Nanobody design against a rubrerythrin subfamily protein

The target was a rubrerythrin subfamily protein from Gammaproteobacteria: MSNQQLGDFLAHSVELESEARERYLELAQAMIAHHNTDVAGFFNRMAEESRLHLEEVAEIAQDIELPGLKAWEFGWPEEESPEAVSYEAVHYRMSLRQAMLLALENERAAEKFYRSFADASSDGETRHLAAQFSAEEASHAAQLEKMLGKLPPDREHHLEEDDQPHMPE

The starting nanobody, numbered sequentially rather than by an antibody scheme, was: QVQLQESGGGLVQAGGSLRLSCAASGTKRIIRLMGWYRQAPGKQREWVAGISRGGVAVYADFVKGRFTISRDNAKNTVFLQMNSLKPEDTAVYYCNRPFDELKSGSSPWGKGTQVTVSS

Folding the sequences together gives this model.
């Protein structure tokens, strides 16, 4: 069994999930600082999801030496990079809907990344693991879509920069 | 120290069903990622299905639609429901944690459970 493809996959998985976790924690802290507690809570839950996935990767990687990857060595799809979650979509008064849409884009990017890795892998065990991770991200995206379908729309006169969280009754 | 025990195999006619179980013992922690594998006589062991801690399932192309993997975390047990069985499904079925065989110190495979599908 080839350890190189597995090691490459695990290293990319660590970087993807670590960057996602760090970004969600930063967003949560920014929302707390501005009293947007519902959105902060959402981002904290997303960060915890990434932490749990990192824990799973660490269990798999036990006794496996991971290659050191630099940012320019990553095979990120352009629109699926964690850095594609741009700060232009983030503002301290963002609604819960806006936060879920941002997370959904990130979950879909992760799903596509893992699927592309699975499709490109010649190692059967690495392919199966990448497909499993892709399916998990797809499940998270589906849950977000279901939650979004239950939220009321944002206010009709909403301003992109000044919107407050919408709290339906 | 984790021990995995497969059960639920048997002899069944083509078109029939079986439900395999994989019970984990020697730990109180929930096993995170689990897989089912099978090995027919004279063939290499092949992956059948996998399931995450949260219940997200992935299947090999050859069994999708006929088999369902599931889990009961309270019992630390993973199941494989096999429907519409065919003679080519005849094999010894194993459960295991993915990539355990790459880890130093032990063979992770149990005795498995025999599934025999008669025509």
């Amino acid at each position: 069994m080839s350890n190189q493809q597995l090691g490459d996959f695990l290293a990319h998985s660590v970087e993807l999930e670590s960057e996602a976790r760090e970004r969600y924690l930063e967003l949560a802290q920014a929302m707390i600082a501005h009293h947007n507690t519902d959105v902060a809570g959402f981002f904290n839950r997303m960060a915890e999801e990434s932490r749990l996935h990192l824990e799973e990767v660490a269990e798999i990687a036990q006794d496996i030496e991971l290659p050191g990857l630099k940012a320019w060595e990553f095979g990120w799809p352009e629109e699926e990079s964690p850095e594609a979650v741009s700060y232009e979509a983030v503002h301290y008064r963002m609604s819960l809907r806006q936060a879920m849409l941002l997370a959904l884009e990130n979950e879909r990017a992760a799903e596509k990344f893992y699927r592309s890795f699975a499709d490109a892998s010649s190692d059967g065990e690495t392919r199966h693991l990448a497909a499993q991770f892709s399916a998990e991200e797809a499940s998270h995206a589906a849950q977000l879509e279901k939650m979004l379908g239950k939220l009321p729309p944002d206010r009709e006169h909403h301003l992109e920069e000044d919107d407050q969280p919408h709290m339906p009754e | 120290q984790v021990q995995l025990q497969e059960s639920g195999g048997g002899l069944v006619q083509a078109g029939g069903s079986l439900r395999l179980s994989c019970a984990a013992s020697g730990t109180k922690r929930i096993i995170r990622l689990m897989g089912w594998y099978r090995q027919a006589p004279g063939k290499q062991r092949e992956w059948v299905a996998g399931i995450s801690r949260g219940g997200v399932a992935v299947y090999a192309d050859f069994v999708k639609g006929r088999f369902t993997i599931s889990r009961d975390n309270a019992k630390n047990t993973v199941f494989l429901q096999m429907n519409s069985l065919k003679p080519e499904d005849t094999a010894v079925y194993y459960c295991n944690r993915p990539f355990d065989e790459l880890k130093s110190g032990s063979s992770p495979w149990g005795k498995g459970t025999q599934v025999t599908v008669s025509s």

All structures and outcomes here were predicted by computation, and none was checked by experiment.

The first mutant combined R32Y in CDR1 with G50Y in CDR2. R32 had formed salt bridges with target E55 and E59 and lain against E56, while G50 grazed target Q132. I'd call the pair a predicted loser for binding, and the starting design stayed the running best. The mutant could not be placed reliably on the target. Losing a positive charge beside three glutamates was a plausible cause, as was crowding at position 50.

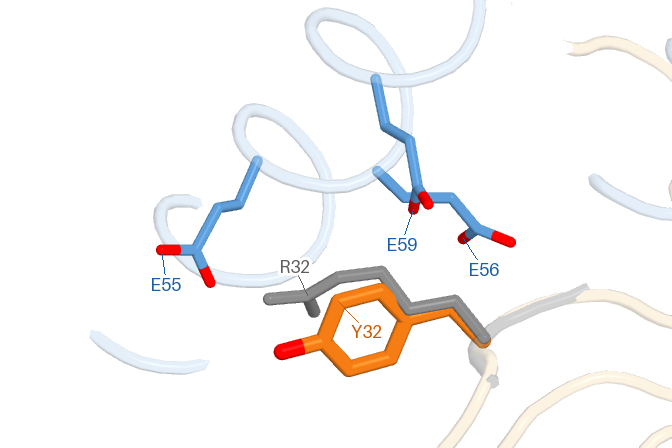
R32Y is overlaid on the earlier pose, with the old side chain gray, the new one orange and target E55, E56 and E59 blue. These views use one predicted model apiece and draw its polar contacts as dashes; the discussion ignores those that don't recur across predictions.

L102T changed a CDR3 leucine that had brushed target N3 and L6. Predicted binding after this edit was worse than that of the running best. No dependable pose emerged, and the leucine's faint contacts did little to explain the loss.

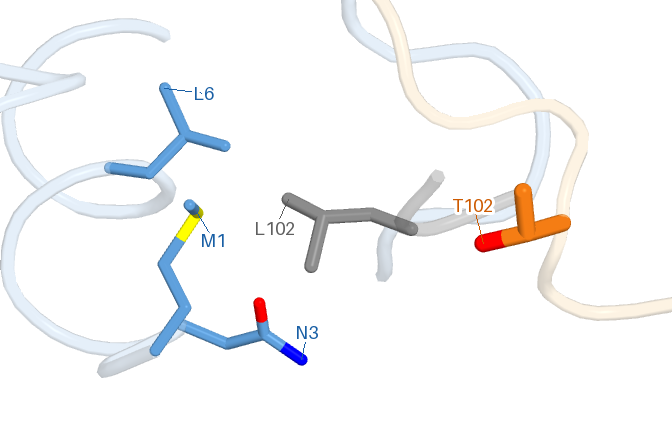
L102T is overlaid on the earlier pose near target M1, N3 and L6.

R32T replaced the arginine that paired with target E55 and E59, and V56L lengthened a CDR2 valine that rested on target A135 and E136, its backbone hydrogen-bonded to Q132. In this variant, modelled recognition of the target was poorer. Its placement was uncertain. Threonine, like tyrosine, could not supply the salt bridges, although the leucine may also have contributed.

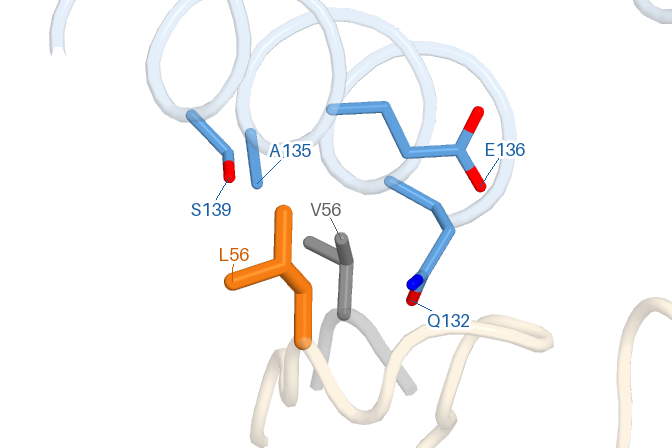
V56L is shown with target Q132, A135, E136 and S139.

G105N added a side chain at a CDR3 position with no steady target contact. When introduced into the binder, it improved predicted binding, and this mutant became the running best. N105 only grazed target Q62, but its neighbour S104 gained backbone and side-chain hydrogen bonds to target D63. Replacing a flexible glycine may have favored a loop shape that presented S104 to the target.

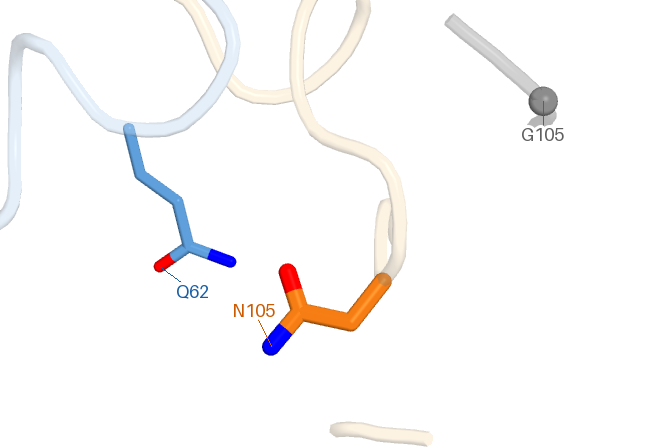
G105N is shown near target Q62, with the old binder overlaid on the new pose.

F99V shrank a CDR3 phenylalanine that lay against target L6, E125 and L129, while N105Q lengthened the new asparagine near target Q62. The pair gave a binder expected to be far poorer than the running best. No clear binding mode was found. Valine may have covered the target's two leucines less well than the ring, but the edits were not separated.

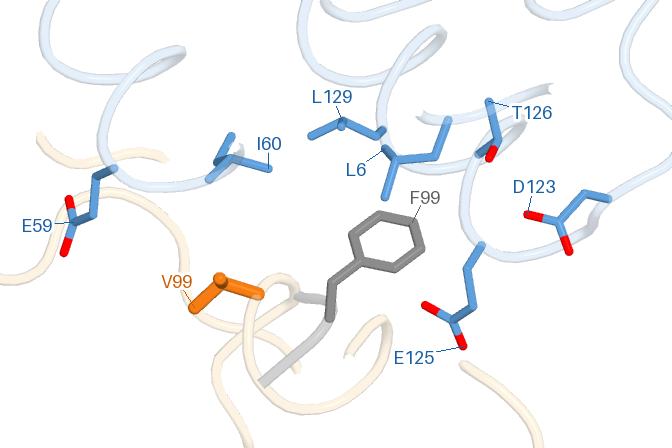
F99V is overlaid on the earlier pose among target residues including L6, E125 and L129.

L102Y and K103V came together in CDR3. In the running best, L102 leaned on target I64, and K103 lay along target I60 and hydrogen-bonded to its backbone. I'd call this mutant a heavy loser for predicted binding. It had no trustworthy pose. Valine lacked lysine's reach and its hydrogen-bonding amine, which could account for the loss, as could the bulkier tyrosine.

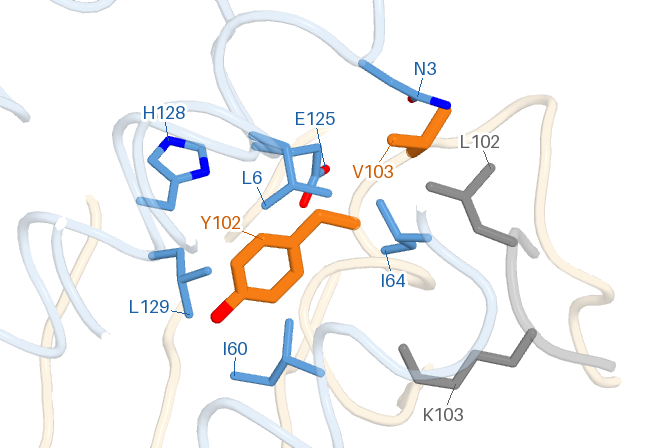
L102Y and K103V are overlaid on the earlier pose, with target residues including L6, I60 and I64.

K103L and S104E altered the lysine bonded to the backbone of target I60 and the serine bonded to target D63. Computed binding afterwards was far worse than that of the running best. The new contacts could not be assigned with confidence. Leucine removed a hydrogen-bond donor and glutamate brought a negative charge toward an aspartate, so either could have loosened this stretch of CDR3.

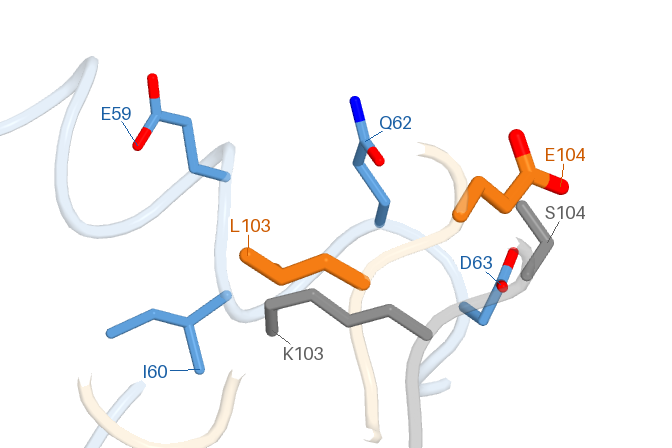
K103L and S104E are shown with target E59, I60, Q62 and D63.

I51F put an aromatic ring in place of a CDR2 isoleucine that only skimmed target Q132. In the I51F variant, predicted recognition of the target was much poorer. The complex had no reliable geometry. So slight a contact did not explain the result, but this position usually faces a nanobody's core, where a ring might have distorted CDR2.

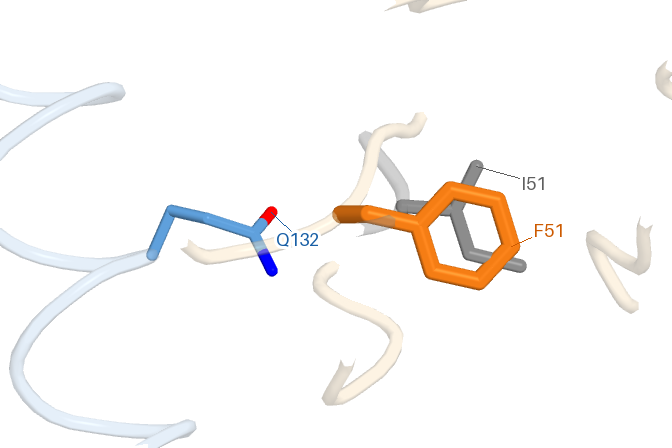
I51F is overlaid on the earlier pose beside target Q132.

V58T made polar a CDR2 side chain that sat on target A131 and Q132, and F99A removed the ring that met target L6, E125 and L129. Introduced together, they severely impaired modelled binding. The binder's position was left in doubt. Both edits gave up nonpolar surface at the interface, and either may have been responsible.

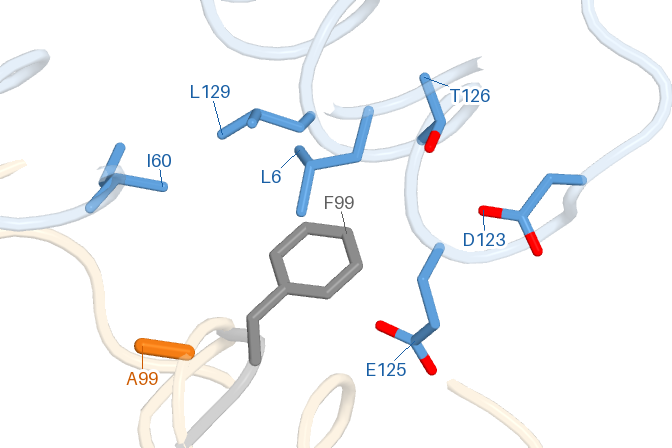
F99A is overlaid on the earlier pose, with target residues including L6, I60, E125 and L129.

G50R and V56I both enlarged CDR2 residues. G50 had been just within reach of target Q132, while V56 bonded to Q132 through its backbone and touched target A135, E136 and S139. The prediction for this pair was a far poorer binder than the running best. No convincing pose was obtained. As with tyrosine earlier, there may have been too little room at position 50, though the isoleucine could not be ruled out.

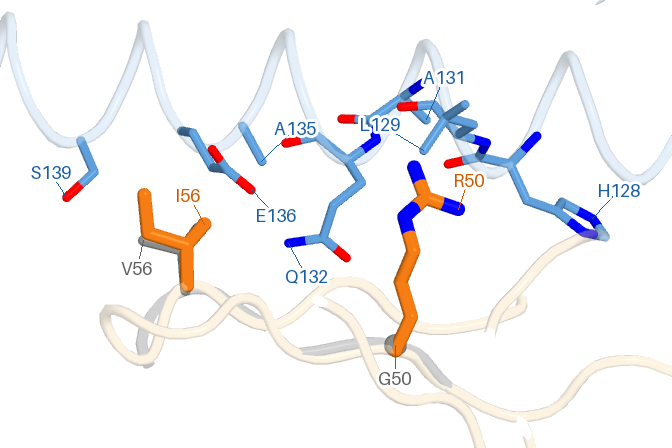
V56I and G50R are overlaid on the earlier pose, with target residues including Q132, A135, E136 and S139.

I51Y placed a tyrosine at the CDR2 position where isoleucine lightly touched target Q132. I'd call it a loser for predicted binding, by a wide margin. It too could not be placed with confidence. Two aromatic residues had now fared alike as single edits, suggesting that the ring's size or shape was the trouble, with or without a hydroxyl.

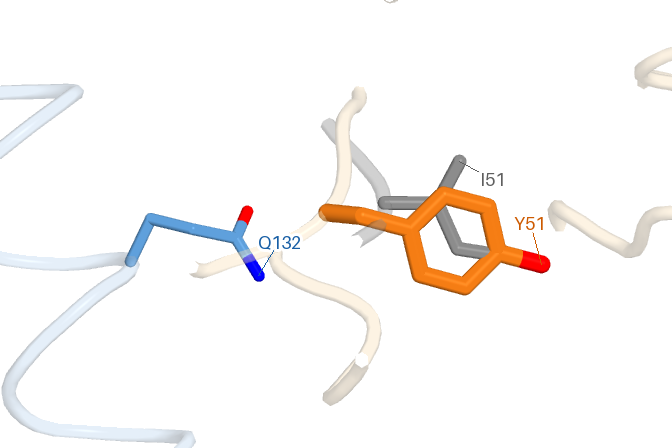
I51Y is overlaid on the earlier pose beside target Q132.

F99W enlarged the CDR3 ring that rested against target L6, E125 and L129. Binding after F99W was predicted to be far worse than that of the running best. No firm contacts could be read. Because this edit stood alone, it showed that an aromatic side chain was not sufficient here, and tryptophan was probably a poor fit for the space that phenylalanine occupied.

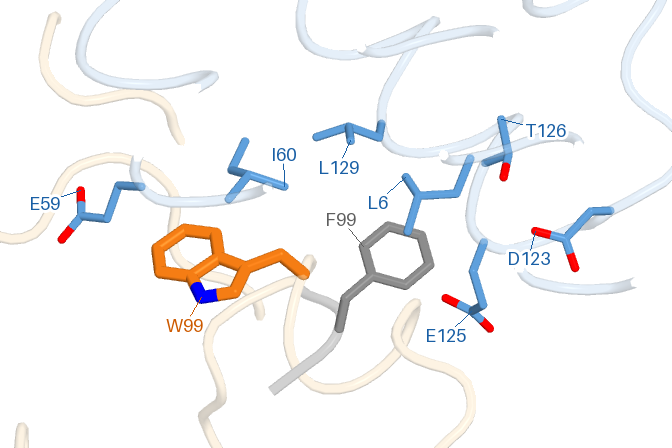
F99W is shown among target residues including L6, I60, E125 and L129.

G50E added a carboxylate where glycine had grazed target Q132, and F99L put an aliphatic side chain in place of the ring on target L6, E125 and L129. In this variant, computed recognition of the target was far poorer. Its pose was unresolved. Leucine may not have matched the flat ring's fit, and glutamate added both bulk and negative charge facing an acidic target.

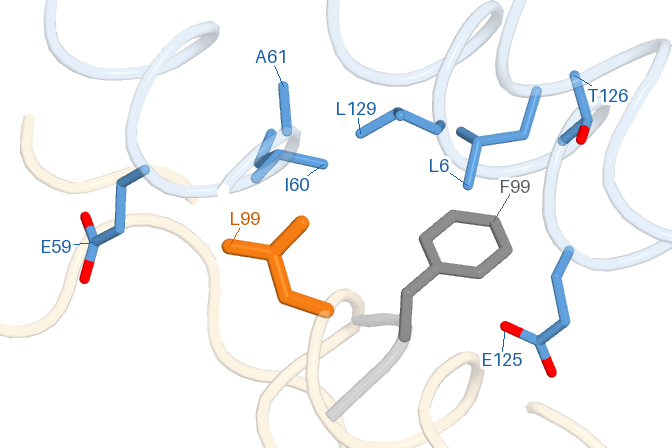
F99L is overlaid on the earlier pose, with target residues including L6, E125 and L129.

R32K kept the positive charge that paired with target E55 and E59, while V56L again extended the valine on target A135, E136 and S139. When introduced into the binder, these edits sharply weakened predicted binding. No credible pose resulted. Lysine may have been unable to span two glutamates as arginine did, but V56L also accompanied R32T and could have caused both losses.

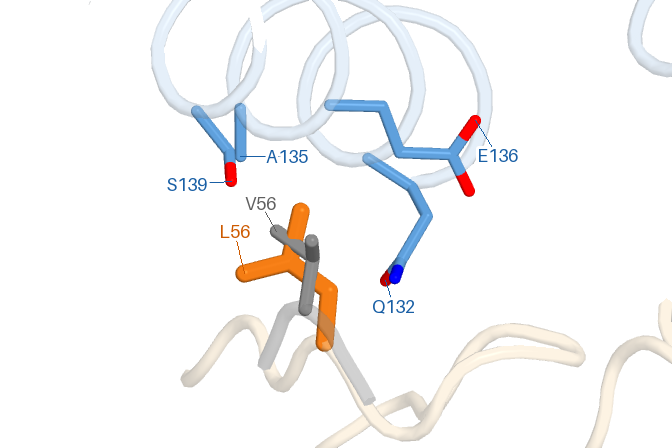
V56L is shown beside target Q132, A135, E136 and S139.

K28D and M34L changed two CDR1 residues, neither in steady contact with the target. Together they made what was predicted to be a better binder than the running best, and both were carried forward alongside G105N. Neither new residue made a steady contact either, so the interface did not explain the gain. An effect on the shape of CDR1 was possible, from either edit.

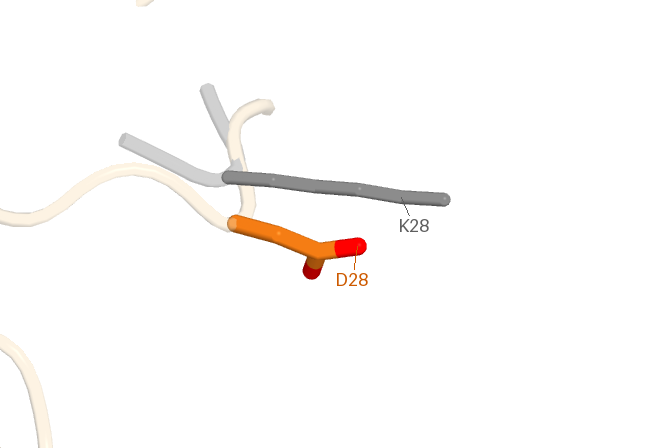
K28D is shown with no target residue close enough to be drawn.

D28I replaced the new aspartate, which had no lasting target contact, and F99G removed the whole side chain that lay on target L6, E125 and L129. I'd call this pair a predicted loser for binding. The backbone of G99 hydrogen-bonded to target E125 and binder P98 settled against target L129, but S104 lost its hydrogen bonds to target D63. CDR3 seemed to have adjusted to the missing ring at the cost of its hold further along, though D28I may have shared in the loss.

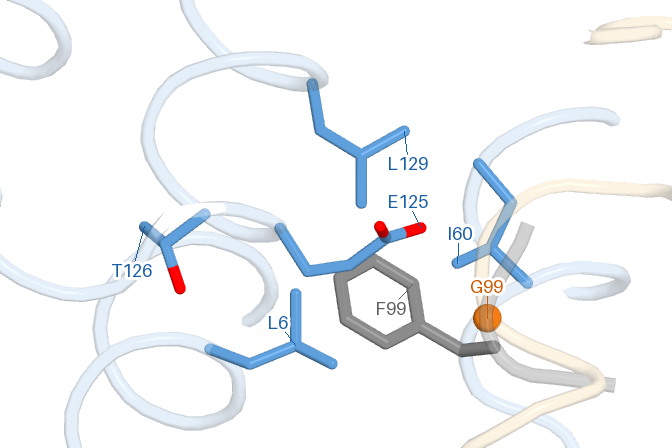
F99G is shown with target L6, I60, E125, T126 and L129.

S52K put a long, positive side chain in place of a small CDR2 serine that sat against target E136. Modelled binding after S52K was far worse than that of the running best. The mutant had no well-defined placement. A nearby glutamate was evidently not enough to favor lysine, perhaps because the gap suited only a small residue.

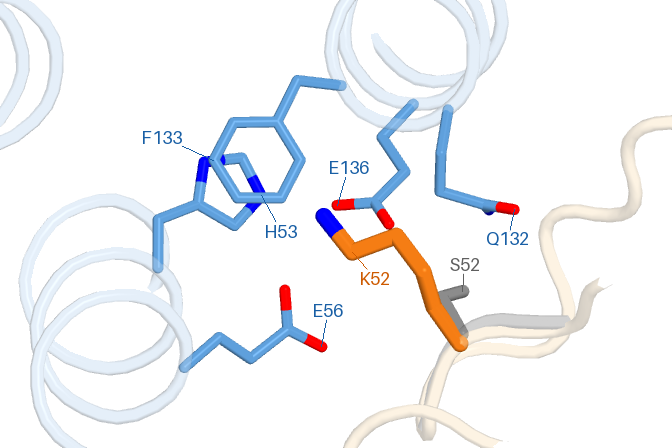
S52K is overlaid on the earlier pose with target H53, E56, Q132, F133 and E136.

L33R changed a CDR1 leucine that rested on target Q132, and S104K changed the CDR3 serine hydrogen-bonded to target D63. In this variant, predicted recognition of the target was far better, and it became the running best. R33 formed salt bridges with target E56 and E136, hydrogen-bonded to Q132 and lay against E56 and F133. K104 kept the backbone hydrogen bond to target D63 and traded the serine's side-chain bond for packing. Binder K103 gained contact with target Q62, while R32 stopped packing against target E59 but kept the salt bridge, and V56 lost its backbone bond to target Q132. An arginine linking glutamates on two target helices was a likely source of the gain, but neither edit was tried alone.

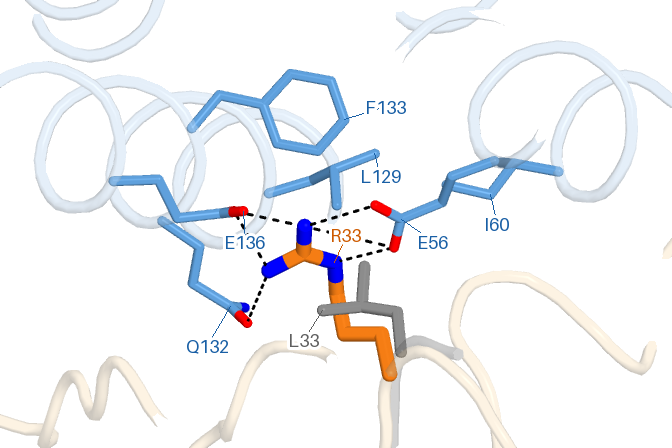
L33R is shown with target E56, I60, L129, Q132, F133 and E136.

That mutant was the best design overall, with a confidently modelled interface and far better predicted binding than the start. It carried K28D, L33R, M34L, S104K and G105N: QVQLQESGGGLVQAGGSLRLSCAASGTDRIIRRLGWYRQAPGKQREWVAGISRGGVAVYADFVKGRFTISRDNAKNTVFLQMNSLKPEDTAVYYCNRPFDELKKNSSPWGKGTQVTVSS

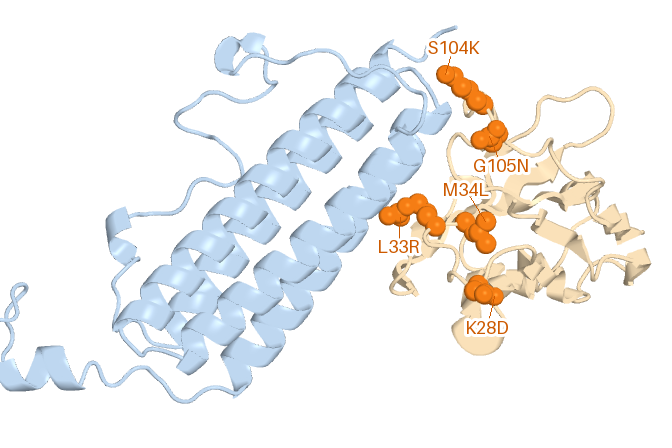
The final complex is shown with the target pale blue, the binder pale orange and the side chains that differ from the start as orange spheres.

The predictions favored a binder that met this target's acidic helices with well-placed arginines: R32 on target E55 and E59, R33 between target E56 and E136, and R53 on target E49. They favored phenylalanine at binder position 99, against target L6, E125 and L129, with P98 alongside. Compact residues at binder positions 52, 56 and 58 lay along the target helix bearing Q132, A135 and E136, while framework Y37 hydrogen-bonded to target E125 and W47 rested on target H128. In CDR3, the preferred arrangement had K103 bonded to the backbone of target I60 and the backbone of residue 104 bonded to target D63, with asparagine rather than glycine at 105. Away from the interface, binder D28 and L34 were favored as a pair.

The clearest things to avoid, each predicted from a single edit, were phenylalanine or tyrosine at binder position 51, lysine at 52, tryptophan at 99 and threonine at 102. Replacing R32 or K103, shrinking F99, enlarging G50 or V56 and putting glutamate at 104 were also disfavored, though only ever tried with a second edit. Positive charge was not favored everywhere on this acidic surface, and appeared to help only where the side chain had room to reach a partner.